# Replacing side chains in a nanobody against a DUF2591 protein

The starting design was a nanobody modelled against a DUF2591 domain-containing protein from Burkholderiaceae, with its CDR3 loop lying along a target strand and its framework resting against a helix. Structures and binding outcomes alike came from computation, and nothing was measured.

Target sequence: MRVEFVSGILLDYWVARASGIEFKTAREAALALDGQMAPCIFKTAQGTLRIAREDVISAWRPSSDWTIGGDIIGRERIGIIPAGIDWKAYATGDMDATSYGVDPLIAAMRAFVVSKFGKEVPDENIFIQGL

Starting nanobody: QVQLQESGGGLVQPGGSLRLSCAASGRISRILASSWFRQAPGKEREFVATAERGTGQTFYADSVQGRFTVSRDNAKNTVYLQMNSLKPEDTAVYYCAILTEITGDLWRKYWGQGTQVTVSS

Computed backbone of the complex, before any changes:
Amino acid sequence: MRVEFVSGILLDYWVARASGIEFKTAREAALALDGQMAPCIFKTAQGTLRIAREDVISAWRPSSDWTIGGDIIGRERIGIIPAGIDWKAYATGDMDATSYGVDPLIAAMRAFVVSKFGKEVPDENIFIQGL
Amino acid sequence: QVQLQESGGGLVQPGGSLRLSCAASGRISRILASSWFRQAPGKEREFVATAERGTGQTFYADSVQGRFTVSRDNAKNTVYLQMNSLKPEDTAVYYCAILTEITGDLWRKYWGQGTQVTVSS
């Protein structure tokens, strides 16, 4: 699957993987939530992603929520510039990466994923995993 | 902001029964799940049981399945753990925890201070 075409919940999933955050079932995340575990993400019955961190569970939407994605942009020092009607982003990780998106947050999150995994990621069906 | 108080612990003989209670007080948002954990001396804290509000489902650790029953009284914001056929290996400090919905996007877990259960002859 080419990262340049990944969006929505699947992009958010791969952003978590690029951050070193594990995917678990909703029950595993809720039961393990005690402030000592490493952060994890899970899918709710409603089909949304959540992150369990310390004693809190919250939404995980880095490609559509600037409060989440902005922290990643700052931490990873992702560059973003206009590119015609789209946006181009630059990330440095395991490899230097560029990617594009219809808005700056999508471009940045794609570049971040590419910087960790390259331009292609496995075809994982997260709708079957868990519960 | 939320306070949990466990009660009902004590000393009991093997084969005996105890009923633990956990009352929640303070500014209590919607409770999504109520759970019990335990920690024996020198061991890590382990899951015991949970009751989910939405599904009404209960889940138990293999070690207590069939002996322990978790239940809730939503009107009193209280969760219970009925412990039957108690064994020495059930000796631990028992903690309750609740998972609350602060907002649709934000959930927080709160913990009690624990109550001692000792099973010995």

Numbering is sequential along each chain and follows no antibody scheme. In CDR3, the binder's Asp105, Trp107 and Lys109 made backbone-to-backbone hydrogen bonds with target Ala59, Ile57 and Asp55, respectively. Salt bridges joined binder Asp105 to target Arg61, and binder Arg108 to target Asp55. The binder's Phe37, Phe47 and Thr50 gathered around Leu31 on the target helix.

## Glu52 to Thr and Phe59 to Tyr

In the model, Glu52 to Thr with Phe59 to Tyr appeared to leave the nanobody better at binding. In CDR2, neither side chain at position 52 held a steady contact, and Tyr59 only grazed target Arg27, against which phenylalanine had packed.

Elsewhere, binder Trp107 gained packing on target Phe42, while target Asp55 exchanged its salt bridge for packing with binder Lys109 and a hydrogen bond with binder Trp111. The benefit may therefore have been indirect. Both replacements entered the running best, though neither could be credited alone.

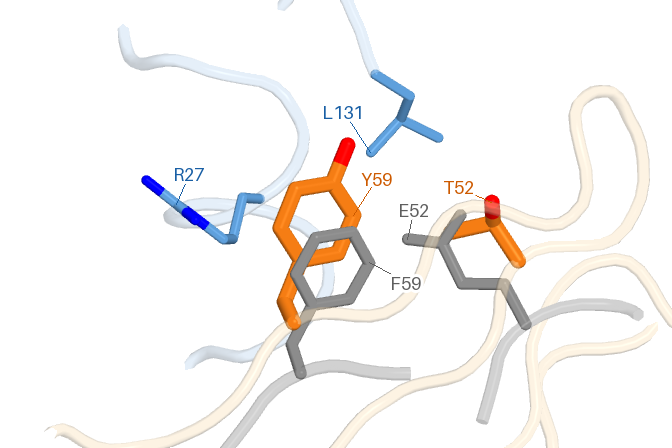
Glu52 to Thr and Phe59 to Tyr near target Arg27 and Leu131, with old side chains gray, new ones orange and target residues blue. Throughout, dashed lines are the polar contacts of just the one model drawn; the text counts only contacts that most of the models share.

## Asp105 to Glu and Arg108 to Gln

For Asp105 to Glu with Arg108 to Gln, the predicted outcome was a loss of affinity. Glu105 kept the salt bridge to target Arg61 and the backbone pairing with Ala59, but lost its packing on that alanine and a backbone hydrogen bond to target Arg50. Gln108 gained a hydrogen bond to the backbone of target Asp55. Glutamate's extra methylene may have fitted poorly, although the two effects were not separated.

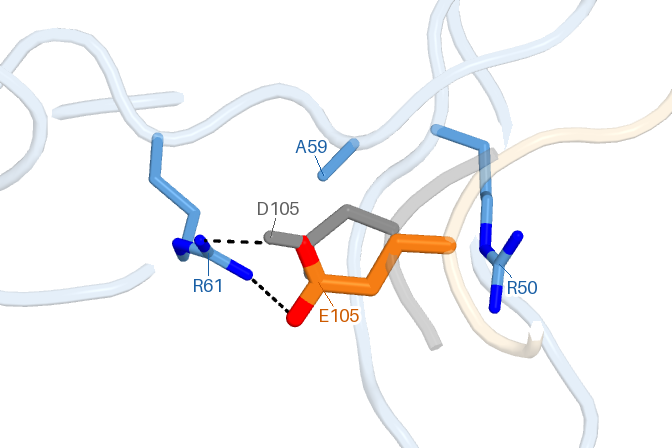
Asp105 to Glu beside target Arg50, Ala59 and Arg61.

## Tyr59 to Glu

The Tyr59 to Glu mutant was predicted to perform worse than the running best. Both side chains merely brushed target Arg27, so the opposite charges produced no salt bridge. Binder Leu106 gained packing on target Val56, and the contacts left the decline unexplained.

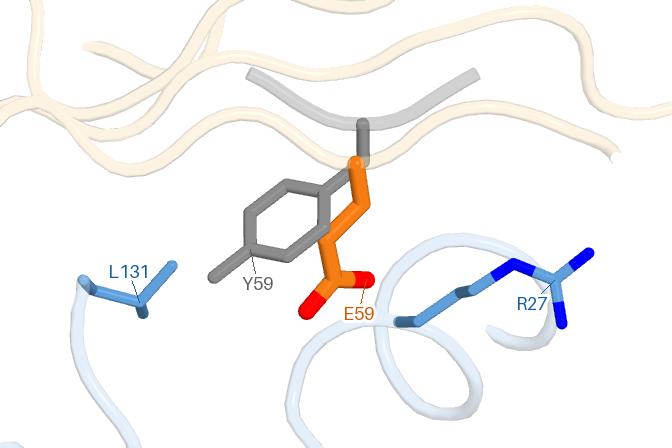
Tyr59 to Glu with target Arg27 and Leu131.

## Leu106 to Tyr

With Leu106 to Tyr, the modelled grip on the target loosened. Leucine had lightly touched target Arg50, Val56, Ile57 and Ser58, whereas tyrosine packed against Val56. The bulky ring may have suited this stretch of CDR3 less well despite that closer contact.

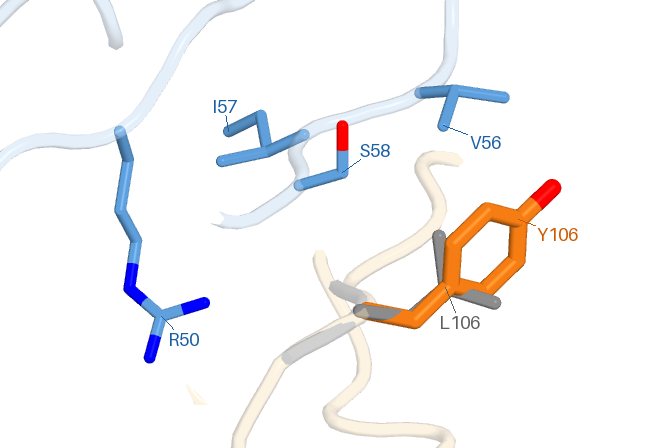
Leu106 to Tyr beside target Arg50, Val56, Ile57 and Ser58.

## Asp105 to Tyr and Leu106 to Met

Asp105 to Tyr with Leu106 to Met made for a far worse predicted binder. The mutant could not be placed reliably on the target, so its contacts were unknown. It lacked the carboxylate that had paired with target Arg61, plausibly a greater loss than the light contacts of binder Leu106.

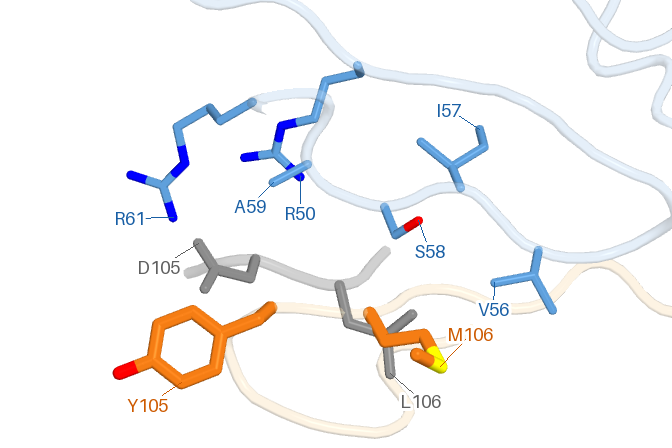
Asp105 to Tyr and Leu106 to Met with target Arg50, Val56, Ala59 and Arg61.

## Asp105 to Tyr

Asp105 to Tyr alone appeared to leave the modelled nanobody far worse at binding. Again no dependable pose emerged, so this replacement was damaging even without Met106. Together with the glutamate mutant, it suggested that the site beside target Ala59 and Arg61 preferred a short, acidic side chain.

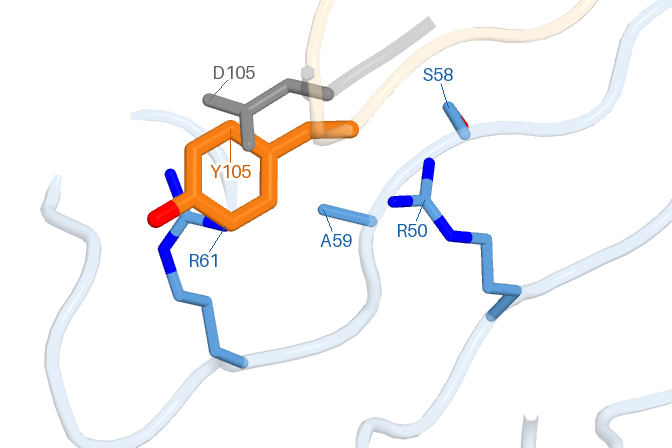
Asp105 to Tyr, laid onto the earlier pose, with target Arg50, Ser58, Ala59 and Arg61.

## Leu106 to Ile and Lys109 to Trp

The prediction for Leu106 to Ile with Lys109 to Trp was a gain of affinity. Ile106, like leucine, made only glancing contacts. Trp109 gave up lysine's hydrogen bond to the backbone of target Ala30, kept the packing and backbone pairing with target Asp55, and added packing on target Leu33.

The pose shifted, and binder Trp111 also settled against that leucine. A broad indole ring plausibly covered this hydrophobic part of the helix better than a flexible, charged chain. Both replacements were carried forward.

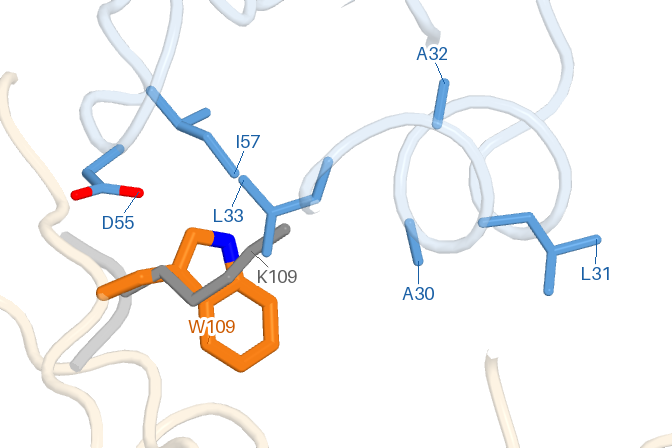
Lys109 to Trp among target Ala30, Leu33, Asp55 and Ile57.

## Tyr59 to Leu and Leu99 to Phe

The form carrying Tyr59 to Leu and Leu99 to Phe was computed to perform far worse than the running best. In the running best, Tyr59 now packed on target Arg27, and Leu99 on target Ile57, but the mutant had no trustworthy pose. Crowding by Phe99 or loss of the ring at position 59 could have been responsible.

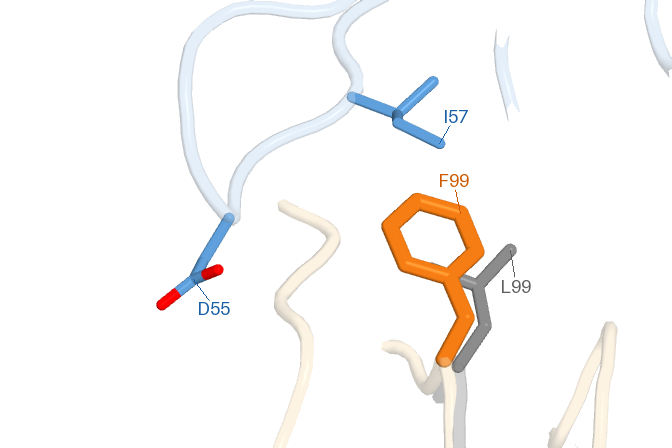
Leu99 to Phe, laid onto the earlier pose, with target Asp55 and Ile57.

## Asp105 to Trp and Trp107 to Asp

With Asp105 to Trp and Trp107 to Asp, the predicted grip loosened greatly. Trp107 had lain against target Phe42, Thr44, Arg50 and Ile57, a broad surface that a small carboxylate would cover poorly. The swap also removed the acid facing target Arg61. No reliable placement emerged, and either change might have sufficed.

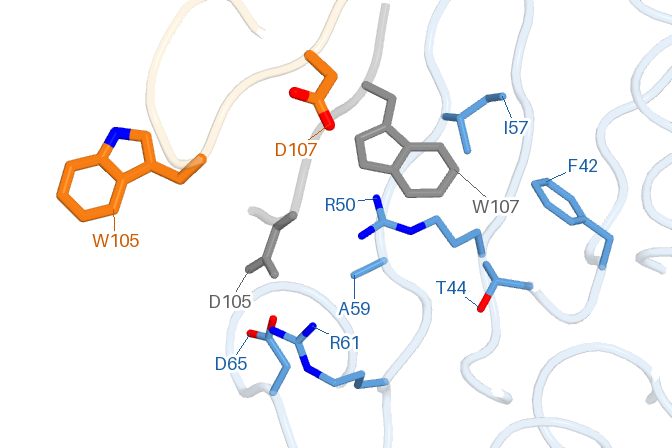
Asp105 to Trp and Trp107 to Asp, laid onto the earlier pose, with target Phe42, Arg50, Ile57 and Arg61.

## Arg108 to Asn and Trp109 to Met

Arg108 to Asn with Trp109 to Met made for a far worse binder in the prediction. Arg108 had only skimmed target Asp55 and Val56, while Trp109 had packed against target Leu33 and Asp55. Losing the indole was a plausible cause, but the mutant's pose was uncertain and Asn108 could have contributed.

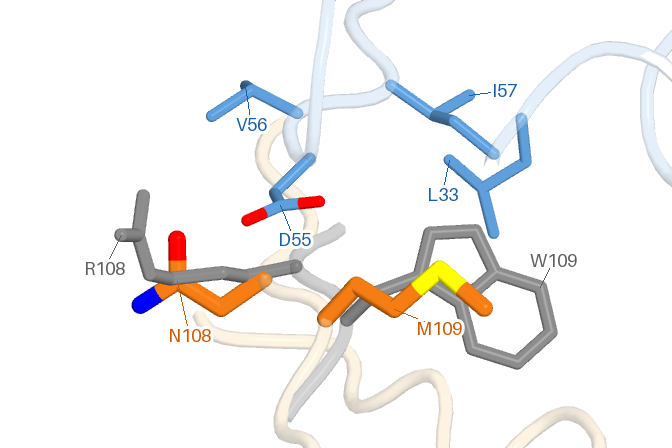
Arg108 to Asn and Trp109 to Met, laid onto the earlier pose, with target Leu33, Asp55, Val56 and Ile57.

## Thr55 to Ile and Trp107 to Ile

In the model, Thr55 to Ile with Trp107 to Ile appeared to leave the nanobody far worse at binding. Binder Thr55, in CDR2, had scarcely reached target Ala45, so suspicion fell on position 107, although it was not tested alone. Isoleucine is hydrophobic but lacks the flat face that tryptophan had offered target Phe42 and Arg50. No convincing pose was found.

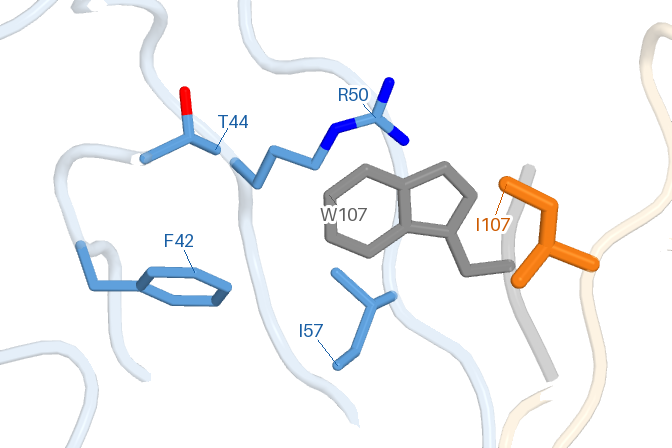
Trp107 to Ile, laid onto the earlier pose, with target Phe42, Thr44, Arg50 and Ile57.

## Trp109 to Lys

Returning Trp109 to Lys brought a predicted loss of affinity. Lysine kept the contacts with target Leu33 and Asp55, and even added a hydrogen bond to the leucine's backbone. However, binder Trp107 lost its packing on target Thr44, as did binder Trp111 on target Leu33. Because Ile106 stayed, this mutant isolated the value of Trp109, which may have helped seat its neighbours.

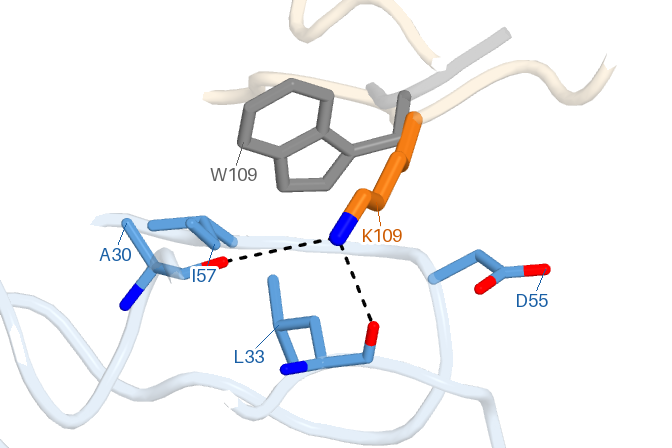
Trp109 to Lys with target Ala30, Leu33, Asp55 and Ile57.

## Arg53 to Val

The Arg53 to Val mutant was predicted to outperform the running best. Neither side chain at this CDR2 position held a steady target contact, and binder Tyr60 lost a backbone hydrogen bond to target Arg27. The contacts did not explain the gain. Val53 was carried forward.

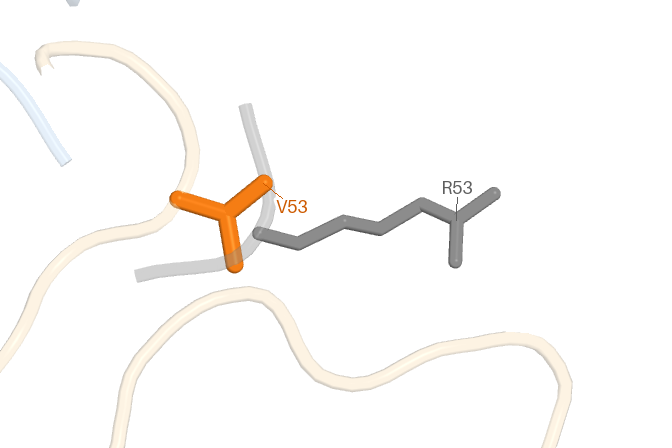
Arg53 to Val, with no target residue close enough to be drawn.

## Ser35 to Asp

With Ser35 to Asp, the computed grip loosened. This CDR1 serine had lightly touched target Ala30. Aspartate also grazed target Leu33, while binder Phe37 lost its packing on that leucine. A charge, which is costly to shield from water, probably suited this nonpolar patch poorly.

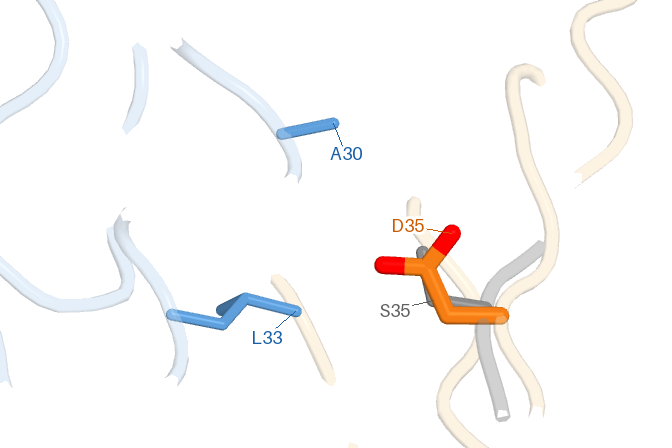
Ser35 to Asp beside target Ala30 and Leu33.

## Thr52 to Glu and Tyr59 to Phe

Thr52 to Glu with Tyr59 to Phe made for an essentially unchanged predicted binder. Glu52 lost the packing that threonine had by then acquired on target Leu131, while either ring at position 59 rested against target Arg27. This reversed the first pair of replacements, suggesting that their earlier advantage depended on the surrounding sequence. The running best kept Thr52 and Tyr59.

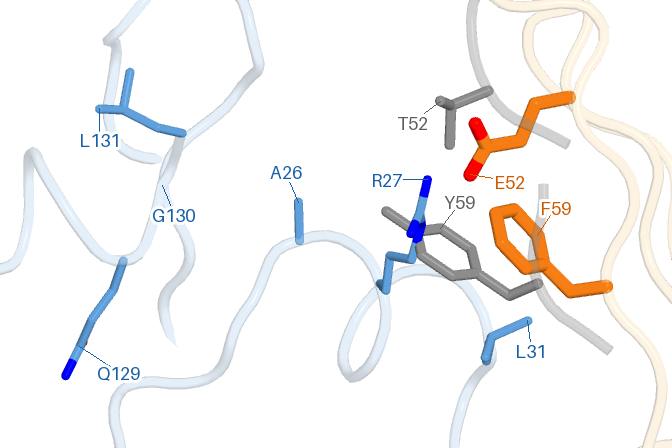
Thr52 to Glu and Tyr59 to Phe with target Arg27, Leu31 and Leu131.

## The final design

The overall best carried Glu52 to Thr, Arg53 to Val, Phe59 to Tyr, Leu106 to Ile and Lys109 to Trp. It was predicted to bind far better than the starting design, through a confidently modelled interface.

Final nanobody: QVQLQESGGGLVQPGGSLRLSCAASGRISRILASSWFRQAPGKEREFVATATVGTGQTYYADSVQGRFTVSRDNAKNTVYLQMNSLKPEDTAVYYCAILTEITGDIWRWYWGQGTQVTVSS

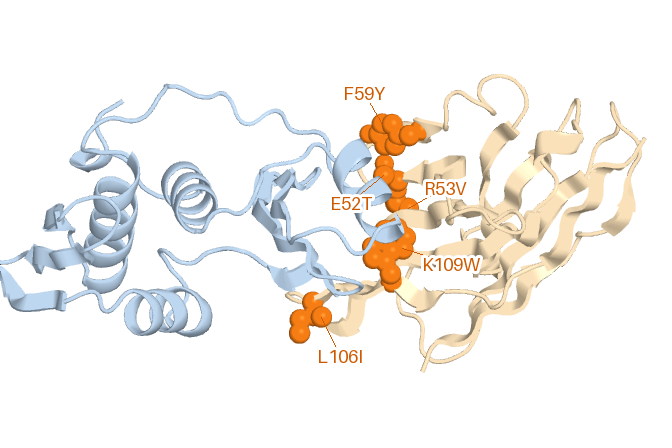
The whole final complex, with the target pale blue, the binder pale orange and side chains that differ from the start as orange spheres.

## What this target wants from a binder

The predictions favored a CDR3 that paired its backbone with target Asp55, Ile57 and Ala59 and presented three main side chains. These were a short acid at 105 facing target Arg61, a tryptophan at 107 spanning target Phe42, Thr44, Arg50 and Ile57, and another at 109 against target Leu33. Single replacements supported Asp105 and Trp109, whereas the case for Trp107 rested on contacts and paired replacements.

Around this core, binder Leu99 met target Ile57, the framework's Phe37, Phe47 and Trp111 covered the helix, and an aromatic ring at binder position 59 lay against target Arg27. The predictions disfavored acids at binder positions 35 and 59, tyrosine at 105 or 106, and every mutant that gave up tryptophan at 107 or 109.